Interviewer: The target is the lipoyl-binding domain of dihydrolipoyllysine-residue succinyltransferase, from the 2-oxoglutarate dehydrogenase complex of Haemophilus influenzae. The binder is an antibody Fv, with heavy-chain residues marked H: and light-chain residues marked L:.
Target sequence: AIEILVPDLPESVADATVATWHKKLGDTVKRDEVIVEIETDKVVLEVPALSDGVLAEVVQAEGETVVSKQLLGKIS
Starting Fv, heavy then light: VH: EVQLQQSGAELVRPGALVKLSCKASGFSITSKAVHWVKQRPEQGLELIGWINAKTGETIYDPKFQDKASITADTSSNTAYLQLSSLTSEDTAVYYCARSSLAAFDYWGQGTTLTVSS VL: DIKMTQSPSSMSASLGESVTITCKASRDISKNISWYQQKPWKSPKTLIYYADNLGDGVPSRFSGSGSGQDYSLTISSLESDDTATYYCLQNYSLPRTFGSGTKLELK

Structure prediction before any mutation:
Amino acid sequence: AIEILVPDLPESVADATVATWHKKLGDTVKRDEVIVEIETDKVVLEVPALSDGVLAEVVQAEGETVVSKQLLGKIS
Amino acid sequence: EVQLQQSGAELVRPGALVKLSCKASGFSITSKAVHWVKQRPEQGLELIGWINAKTGETIYDPKFQDKASITADTSSNTAYLQLSSLTSEDTAVYYCARSSLAAFDYWGQGTTLTVSS
Amino acid sequence: DIKMTQSPSSMSASLGESVTITCKASRDISKNISWYQQKPWKSPKTLIYYADNLGDGVPSRFSGSGSGQDYSLTISSLESDDTATYYCLQNYSLPRTFGSGTKLELK
Repeated sequence: AIEILVPDLPESVADATVATWHKKLGDTVKRDEVIVEIETDKVVLEVPALSDGVLAEVVQAEGETVVSKQLLGKIS
Repeated sequence: EVQLQQSGAELVRPGALVKLSCKASGFSITSKAVHWVKQRPEQGLELIGWINAKTGETIYDPKFQDKASITADTSSNTAYLQLSSLTSEDTAVYYCARSSLAAFDYWGQGTTLTVSS
Repeated sequence: DIKMTQSPSSMSASLGESVTITCKASRDISKNISWYQQKPWKSPKTLIYYADNLGDGVPSRFSGSGSGQDYSLTISSLESDDTATYYCLQNYSLPRTFGSGTKLELK
């Protein structure tokens, strides 16, 4: 499975919030397609798929807070 | 200063319905979600669920799906936990907690609910 | 459901000693674990987030470690103020599940 990770957040930002999952569990995804957006107090970061596949796990739901490099979900 | 102020203790009869409140200050409940947690001495801590106050979507632990109803009022920056069909198993301390840093960084003081016939 | 097996359930230790509390998850949780301290009659307080990051204002004598299924909280140089119950929480999948707690008492 391919991991969907929170990107490194800017040095001044301690966490982010999962703003929007653009895909649901079981949806087909394409490489480079934005799957989830996370929001900091400064910016919204788009998180793309690293591969084609199926969104097999959603680990952190919308509204949850997350930190750099944290697992958000998995593509199979 | 971040604070979560919970409503006062409740003494209620079996079969009743109760609505507990958790007023946030120092942050918006639309920016950091508020979760509800139940604690009984012998059962430890159990997550009940939370609400995404921006969208109104709720997430519940399956064991609380038919027991709890979580709502929020963004204008008063307050989250609510409604518990229905109360039994002695619902006797517990209920906490609200702010999601931050992939954990819970601030907790309310807790609300003691006693269900007594 | 992911089961978090926390051990020991209780322990006693002397001032200045180091202790380690463990949580074993029933599956790989990829460091999606946090640790909490609850003193008698008080709300829980976050100690460690995302397995090994120290919470704000938490003394550096607290540390977290682990990966995969196996995680630990270590408290070095115990102080009397450390008398509390400690809990782990996995936030990898729903339902989110807590460990059963470890009651730490100072001799």
Which part of the target does the Fv face?

Designer: Every structure and every outcome we discuss comes from a structure prediction model; no assay has measured any of it. Residues are numbered sequentially along each chain.

The modelled site is rich in acids: D15, E39, E57, E62 and E64. Among them lie small greasy patches, chiefly V59, V67 and L71. In the starting design, H:K32 pairs with D15, H:K54 with E39, L:R27 with E57 and L:R96 with E64. H:L101 and L:Y50 both rest against V67, while L:Y92 reaches E57, K74, V59 and L71.

Interviewer: The first variant carries two mutations, H:A33N in CDR-H1 and H:S100G in CDR-H3. What happens?

Designer: Predicted affinity is higher, so both mutations are carried forward. H:A33 makes only slight contact with the target's G63. H:N33 hydrogen-bonds to E64 and to the backbone of E62, and its own backbone bonds to that of G63. H:G100 gives up the serine's bond to D15 but keeps its backbone bond to T65, and H:K32 loses its salt bridge with D15. A polar side chain probably suits this stretch better than alanine, though the two mutations aren't separated.

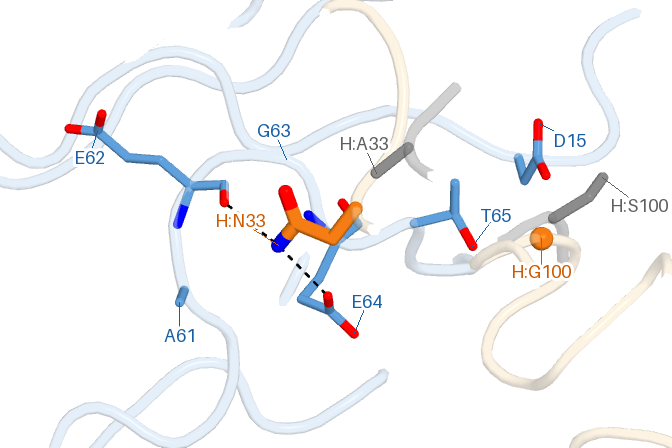
H:A33N and H:S100G beside target residues D15, A61, E62, G63, E64 and T65, with the old side chains gray, the new ones orange and the target blue. Throughout, dashed lines are the polar contacts of just the one model drawn; some don't hold up in repeat predictions, and the text doesn't count them.

Interviewer: Next come H:T58A in CDR-H2, H:A103S in CDR-H3 and L:P95S in CDR-L3, all together.

Designer: This variant is predicted to boost binding by a large margin, and all three mutations join the best design so far. The contacts don't say why. Neither H:58 nor L:95 has a steady contact with the target before or after, and H:A103 only grazes T65, a touch that H:S103 loses. Nearby, H:K32 now hydrogen-bonds to T65. The gain belongs to the trio, not to any one member.

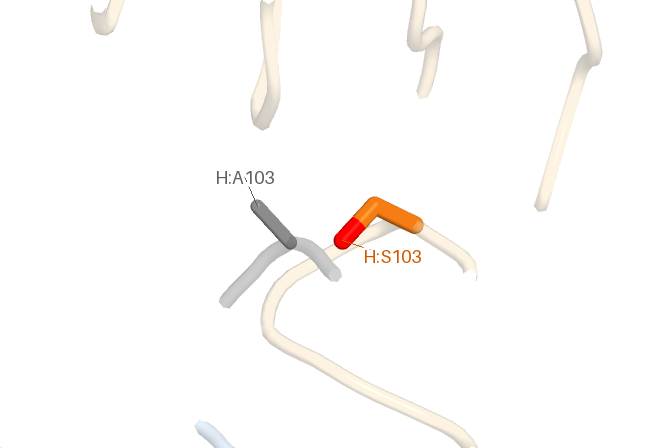
H:A103S, with no target residue close enough to be drawn.

Interviewer: Now a single mutation in CDR-L3, L:Y92L.

Designer: Predicted affinity is about the same, so L:Y92 stays. The tyrosine hydrogen-bonds to the target's E57 and lies against E57, V59 and L71; leucine keeps only a light touch on V59. Other light-chain bonds appear in the model, from L:N32 to Q70 and from the backbones of L:N91 and L:S93 to Q60 and V59. These may make up for what the tyrosine gave.

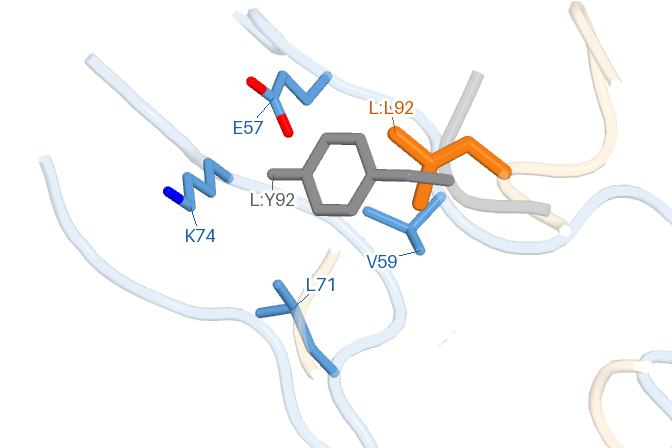
L:Y92L beside target residues E57, V59, L71 and K74.

Interviewer: The next variant pairs H:L101R in CDR-H3 with L:N32D in CDR-L1.

Designer: Binding is predicted to diminish sharply, and the model no longer finds a placement it trusts, so there are no new contacts to read. In the best design so far, H:L101 sits against T65, V66 and V67, and L:N32 hydrogen-bonds to Q60. One mutation puts a charge where a greasy side chain was, and the other adds an acid to an acidic site. Either could plausibly hurt; the pair can't tell us which does.

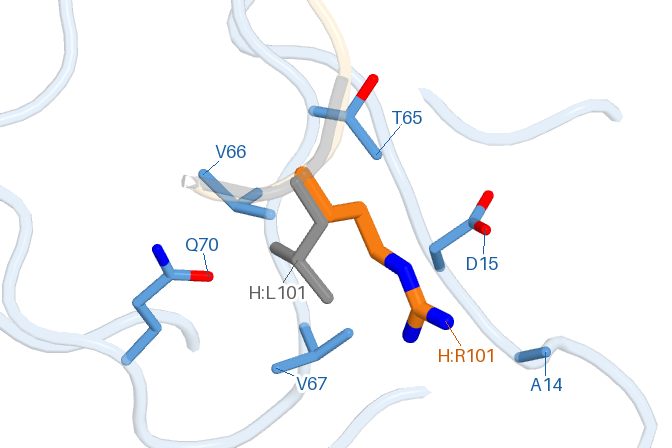
H:L101R laid onto the earlier design's pose, near target residues A14, D15, T65, V66, V67 and Q70.

Interviewer: What about H:N33R in CDR-H1 with L:N91Y in CDR-L3?

Designer: Predicted affinity is far lower, again without a reliable pose. H:N33 is the residue bonded to E64 and to the backbone of E62, while L:N91 only brushes V59 and Q60. Arginine's charge might be expected to please the glutamates, yet the variant fails. Both new side chains are much larger than the old ones, so crowding is a reasonable suspicion, but no more than that.

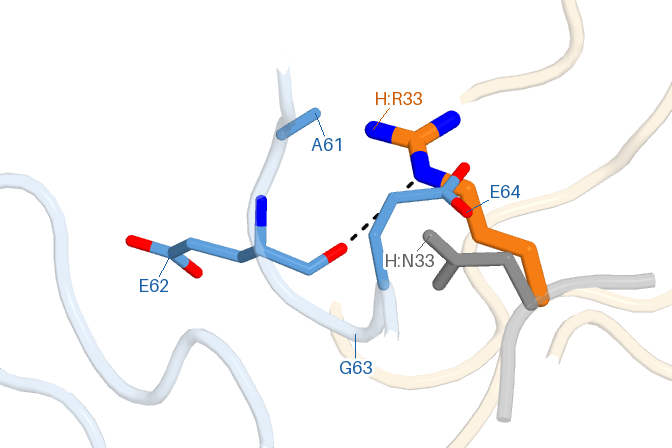
H:N33R beside target residues A61, E62, G63 and E64.

Interviewer: Then L:N91S, alone, at that same CDR-L3 position.

Designer: This one is predicted to boost binding, and L:S91 is carried forward. The listed contacts hardly move: asparagine and serine alike make only faint contact with V59 and Q60. Serine is smaller and still polar, but nothing at the interface accounts for the gain.

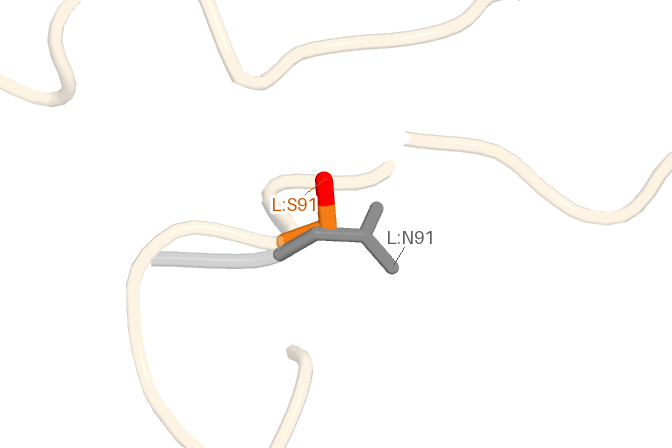
L:N91S, with no target residue close enough to be drawn.

Interviewer: The following variant has H:L101S in CDR-H3 and L:L94F in CDR-L3.

Designer: Predicted affinity is much lower, so neither is kept. H:L101 covers T65, V66 and V67. The serine still rests on T65 and gains a hydrogen bond to Q70, but it leaves both valines. L:F94 adds contact with V58 to the A61 contact that leucine already has. The loss of greasy contact at H:101 is the likelier cause, although the phenylalanine was never tried alone.

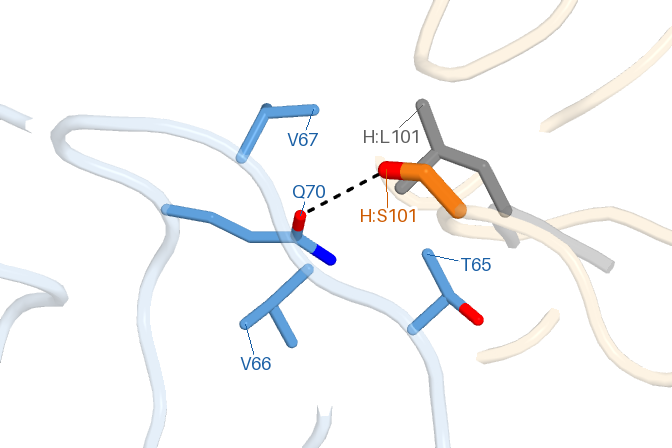
H:L101S beside target residues T65, V66, V67 and Q70.

Interviewer: Now H:S31N in CDR-H1 together with H:L101I in CDR-H3.

Designer: Predicted affinity is higher, and both mutations enter the best design so far. H:I101 stays against T65 and V67 but drops its contact with V66. H:N31 adds only a glancing touch on T17 to the one on G63. On contacts alone this looks like no gain, so they don't explain the result. It does show that isoleucine, also greasy, is tolerated at H:101 in this pairing.

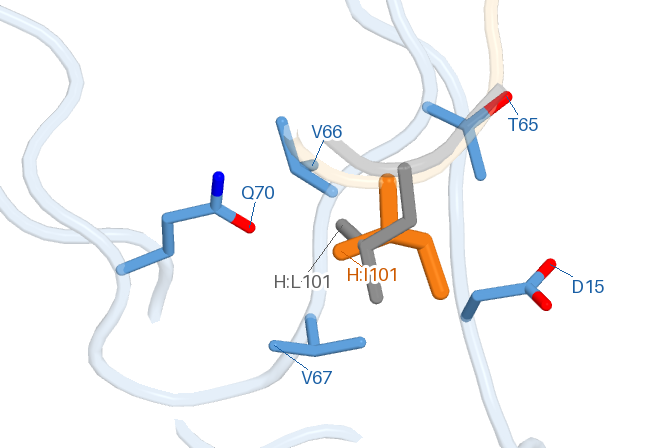
H:L101I beside target residues D15, T65, V66, V67 and Q70.

Interviewer: H:N33A and H:I101L come next, each returning a position to its starting residue.

Designer: The pair is predicted to diminish binding severely. H:A33 keeps the backbone bond to G63 but loses the side-chain bonds to E64 and to the backbone of E62. H:L101 regains V66, so contact there actually grows. That makes the missing polar side chain at H:33 the more natural suspect, but the two changes came together.

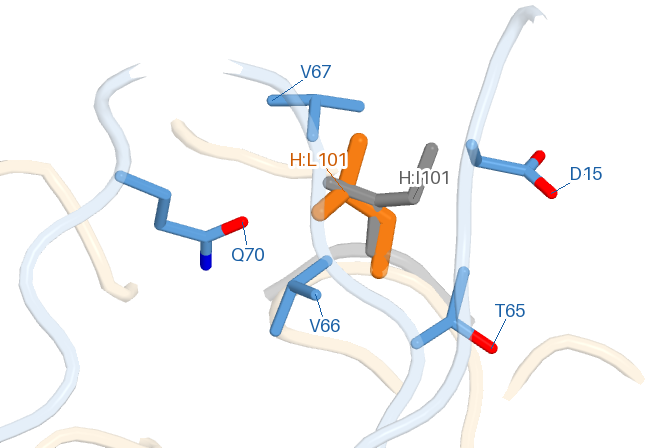
H:I101L beside target residues D15, T65, V66, V67 and Q70.

Interviewer: Three mutations now: H:S99I and H:G100Q in CDR-H3, and L:N32D in CDR-L1.

Designer: Predicted affinity falls a long way, and the pose can't be trusted. Before the change, H:S99 hydrogen-bonds to E64, H:G100 lies lightly beside E64 and T65, and L:N32 bonds to Q60. Isoleucine can't make the serine's side-chain bond, glutamine adds bulk where there was none, and aspartate brings another negative charge. Any of these might matter, and the variant doesn't separate them.

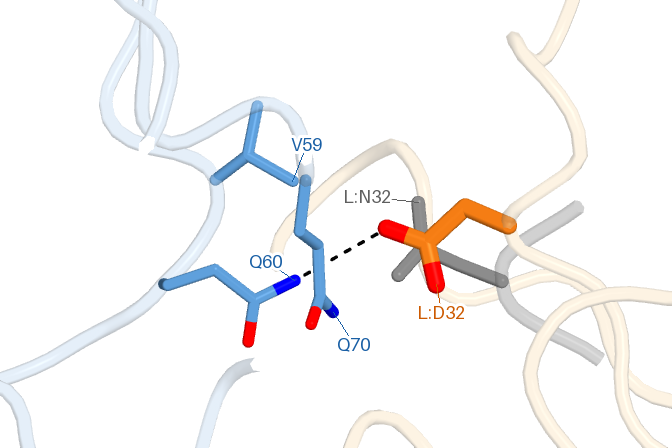
L:N32D beside target residues V59, Q60 and Q70.

Interviewer: Another triple: H:S99N and H:I101L in CDR-H3, with L:S91D in CDR-L3.

Designer: Binding is again predicted to be far weaker, with no dependable placement. H:S99 bonds to E64, H:I101 covers T65 and V67, and L:S91 just grazes V59 and Q60. The aspartate adds a negative charge to a site full of glutamates, which is one plausible problem. Asparagine at H:99 is bulkier than serine, which is another.

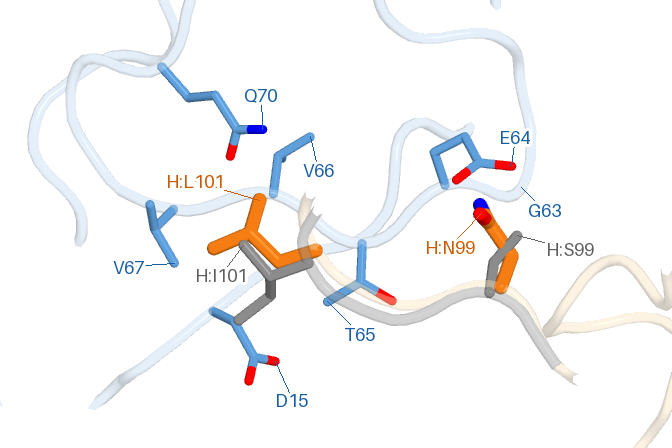
H:S99N and H:I101L laid onto the earlier design's pose, near target residues D15, G63, E64, T65, V66, V67 and Q70.

Interviewer: How does H:N33I fare with L:R27G in CDR-L1 and L:L94F in CDR-L3?

Designer: Predicted affinity is much lower. H:I33 touches G63 and E64 but has none of the asparagine's hydrogen bonds. L:G27 gives up the salt bridge with E57, although it also removes a like charge near K74. L:F94 gains firmer contact with V58 and A61, which doesn't rescue the variant. Lost polar and charged partners fit the result, with the blame shared.

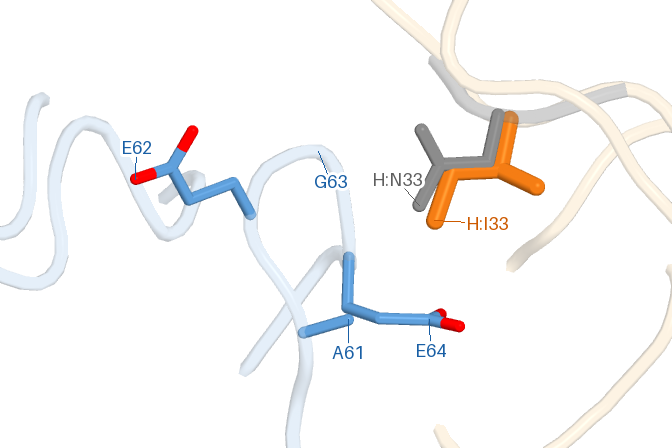
H:N33I beside target residues A61, E62, G63 and E64.

Interviewer: Next, H:N31S and H:N33A in CDR-H1, plus H:F104Y in CDR-H3.

Designer: Predicted affinity is lower, though not by the widest of margins. H:S31 touches T17 and G63 as faintly as H:N31 does, and H:104 has no steady target contact with either side chain. H:A33 again loses the bonds to E64 and to the backbone of E62, while H:N52 picks up a bond to E62. The loss at H:33 is the clearest change, but not an isolated one.

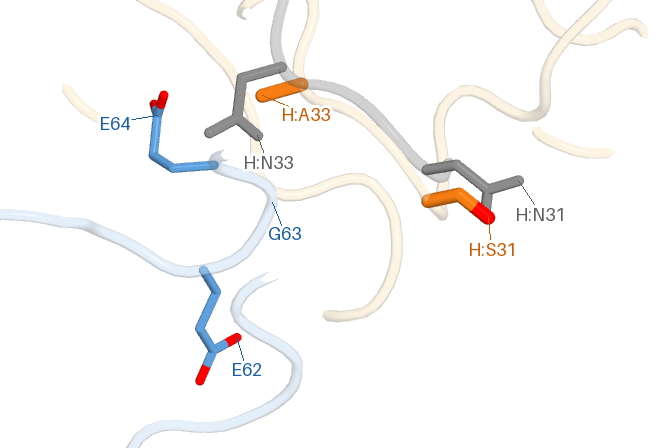
H:N31S and H:N33A beside target residues E62, G63 and E64.

Interviewer: And H:S99T by itself?

Designer: No real change is predicted, so H:S99 remains. Threonine keeps the hydrogen bond to E64 and adds some contact with the same residue. The two side chains share a hydroxyl, which probably explains why they are interchangeable here.

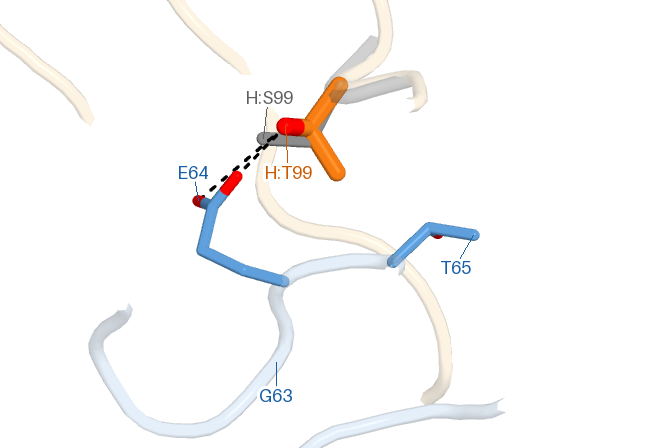
H:S99T beside target residues G63, E64 and T65.

Interviewer: The next variant changes only the light chain: L:R27G, L:Y92A and L:L94I.

Designer: It is predicted to diminish binding heavily. The salt bridge from L:R27 to E57 goes, and so do the tyrosine's hydrogen bond to E57 and its contacts with E57 and L71. L:A92 just reaches V59, and L:I94 keeps a slight touch on V58 but not A61. Losing two partners of E57 at once is a likely reason, though the shares can't be divided.

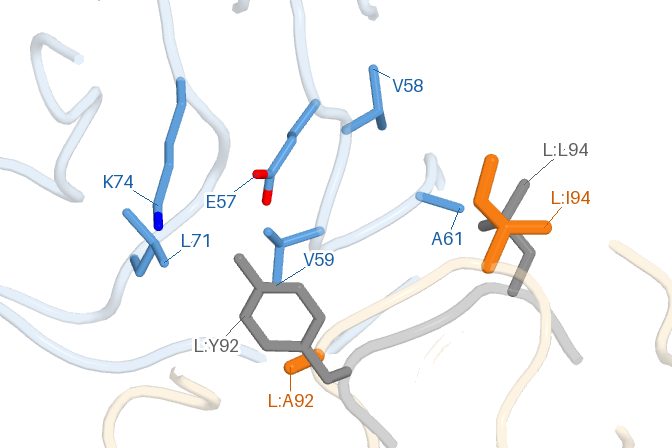
L:Y92A and L:L94I beside target residues E57, V58, V59, A61, L71 and K74.

Interviewer: Back to CDR-H3, with H:G100A and H:A102R.

Designer: Predicted affinity drops far below the best design so far, and the model is unsure where the Fv sits. Both original residues are small and only skim the target, H:G100 at E64 and T65, H:A102 at T65 and Q70. Arginine is a big addition at such a close-fitting spot, so size is the simplest suspicion, but the alanine came with it.

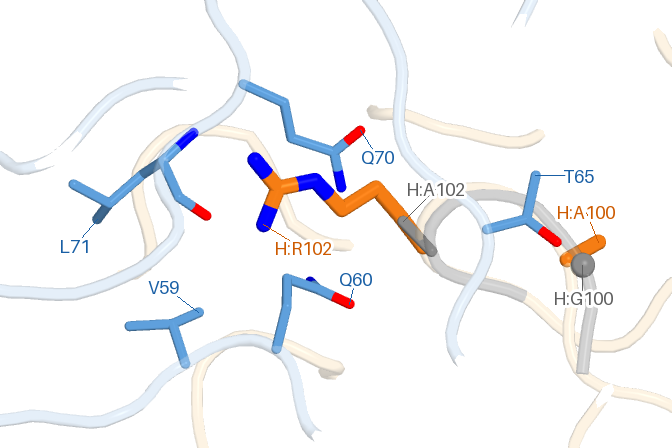
H:G100A and H:A102R beside target residues V59, Q60, T65, Q70 and L71.

Interviewer: And H:N52D in CDR-H2 with L:L94I in CDR-L3?

Designer: Much weaker binding is predicted, and neither is kept. H:N52 lies lightly beside E62 and G63; H:D52 puts a negative charge close to E62. L:I94 touches V58 and A61 about as faintly as leucine does. Repulsion between the two acids is the likely reason, with L:L94I not fully cleared.

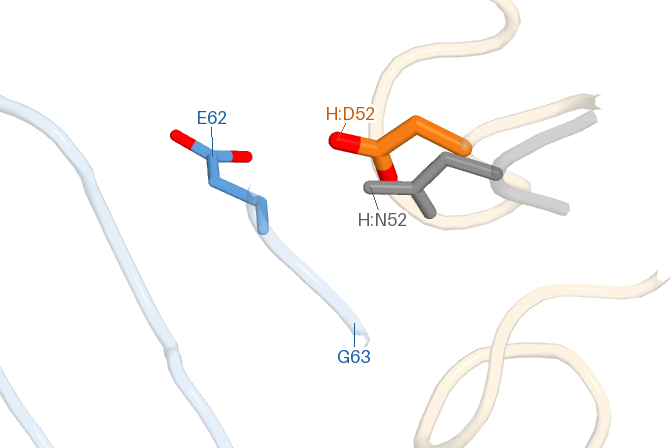
H:N52D beside target residues E62 and G63.

Interviewer: Which design stands at the end?

Designer: The one with H:S31N, H:A33N, H:T58A, H:S100G, H:L101I, H:A103S, L:N91S and L:P95S. Its predicted affinity is far higher than the starting design's, and its modelled interface is confident.
Final Fv, heavy then light: VH: EVQLQQSGAELVRPGALVKLSCKASGFSITNKNVHWVKQRPEQGLELIGWINAKTGEAIYDPKFQDKASITADTSSNTAYLQLSSLTSEDTAVYYCARSGIASFDYWGQGTTLTVSS VL: DIKMTQSPSSMSASLGESVTITCKASRDISKNISWYQQKPWKSPKTLIYYADNLGDGVPSRFSGSGSGQDYSLTISSLESDDTATYYCLQSYSLSRTFGSGTKLELK

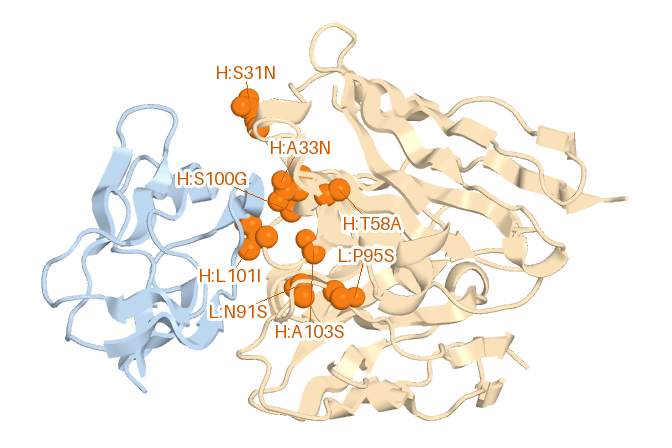
The whole final complex, with the target pale blue, the binder pale orange and the side chains that differ from the start shown as orange spheres.

Interviewer: So what does this target want from a binder?

Designer: The predictions favor polar or positive side chains facing its glutamates, and a greasy one against V67. At H:33 they favor asparagine; arginine, alanine and isoleucine all appear in weaker variants, always with company. H:99 wants a small hydroxyl, serine or threonine. H:101 wants leucine or isoleucine, while serine and arginine there belong to failed pairs. H:100 and H:102 are best left small, as far as combined changes can show.

On the light chain, keep L:R27 for E57 and L:R96 for E64, though L:R96 was never varied. L:Y92 has useful contacts, yet leucine alone matched it. Serine suits L:91, for reasons the contacts don't reveal.

Above all, avoid new acids: every variant that adds an aspartate, at L:32, L:91 or H:52, is predicted to bind far worse, albeit never as a lone change. And respect what the contacts miss, since one of the largest predicted gains came from residues that hardly meet the target.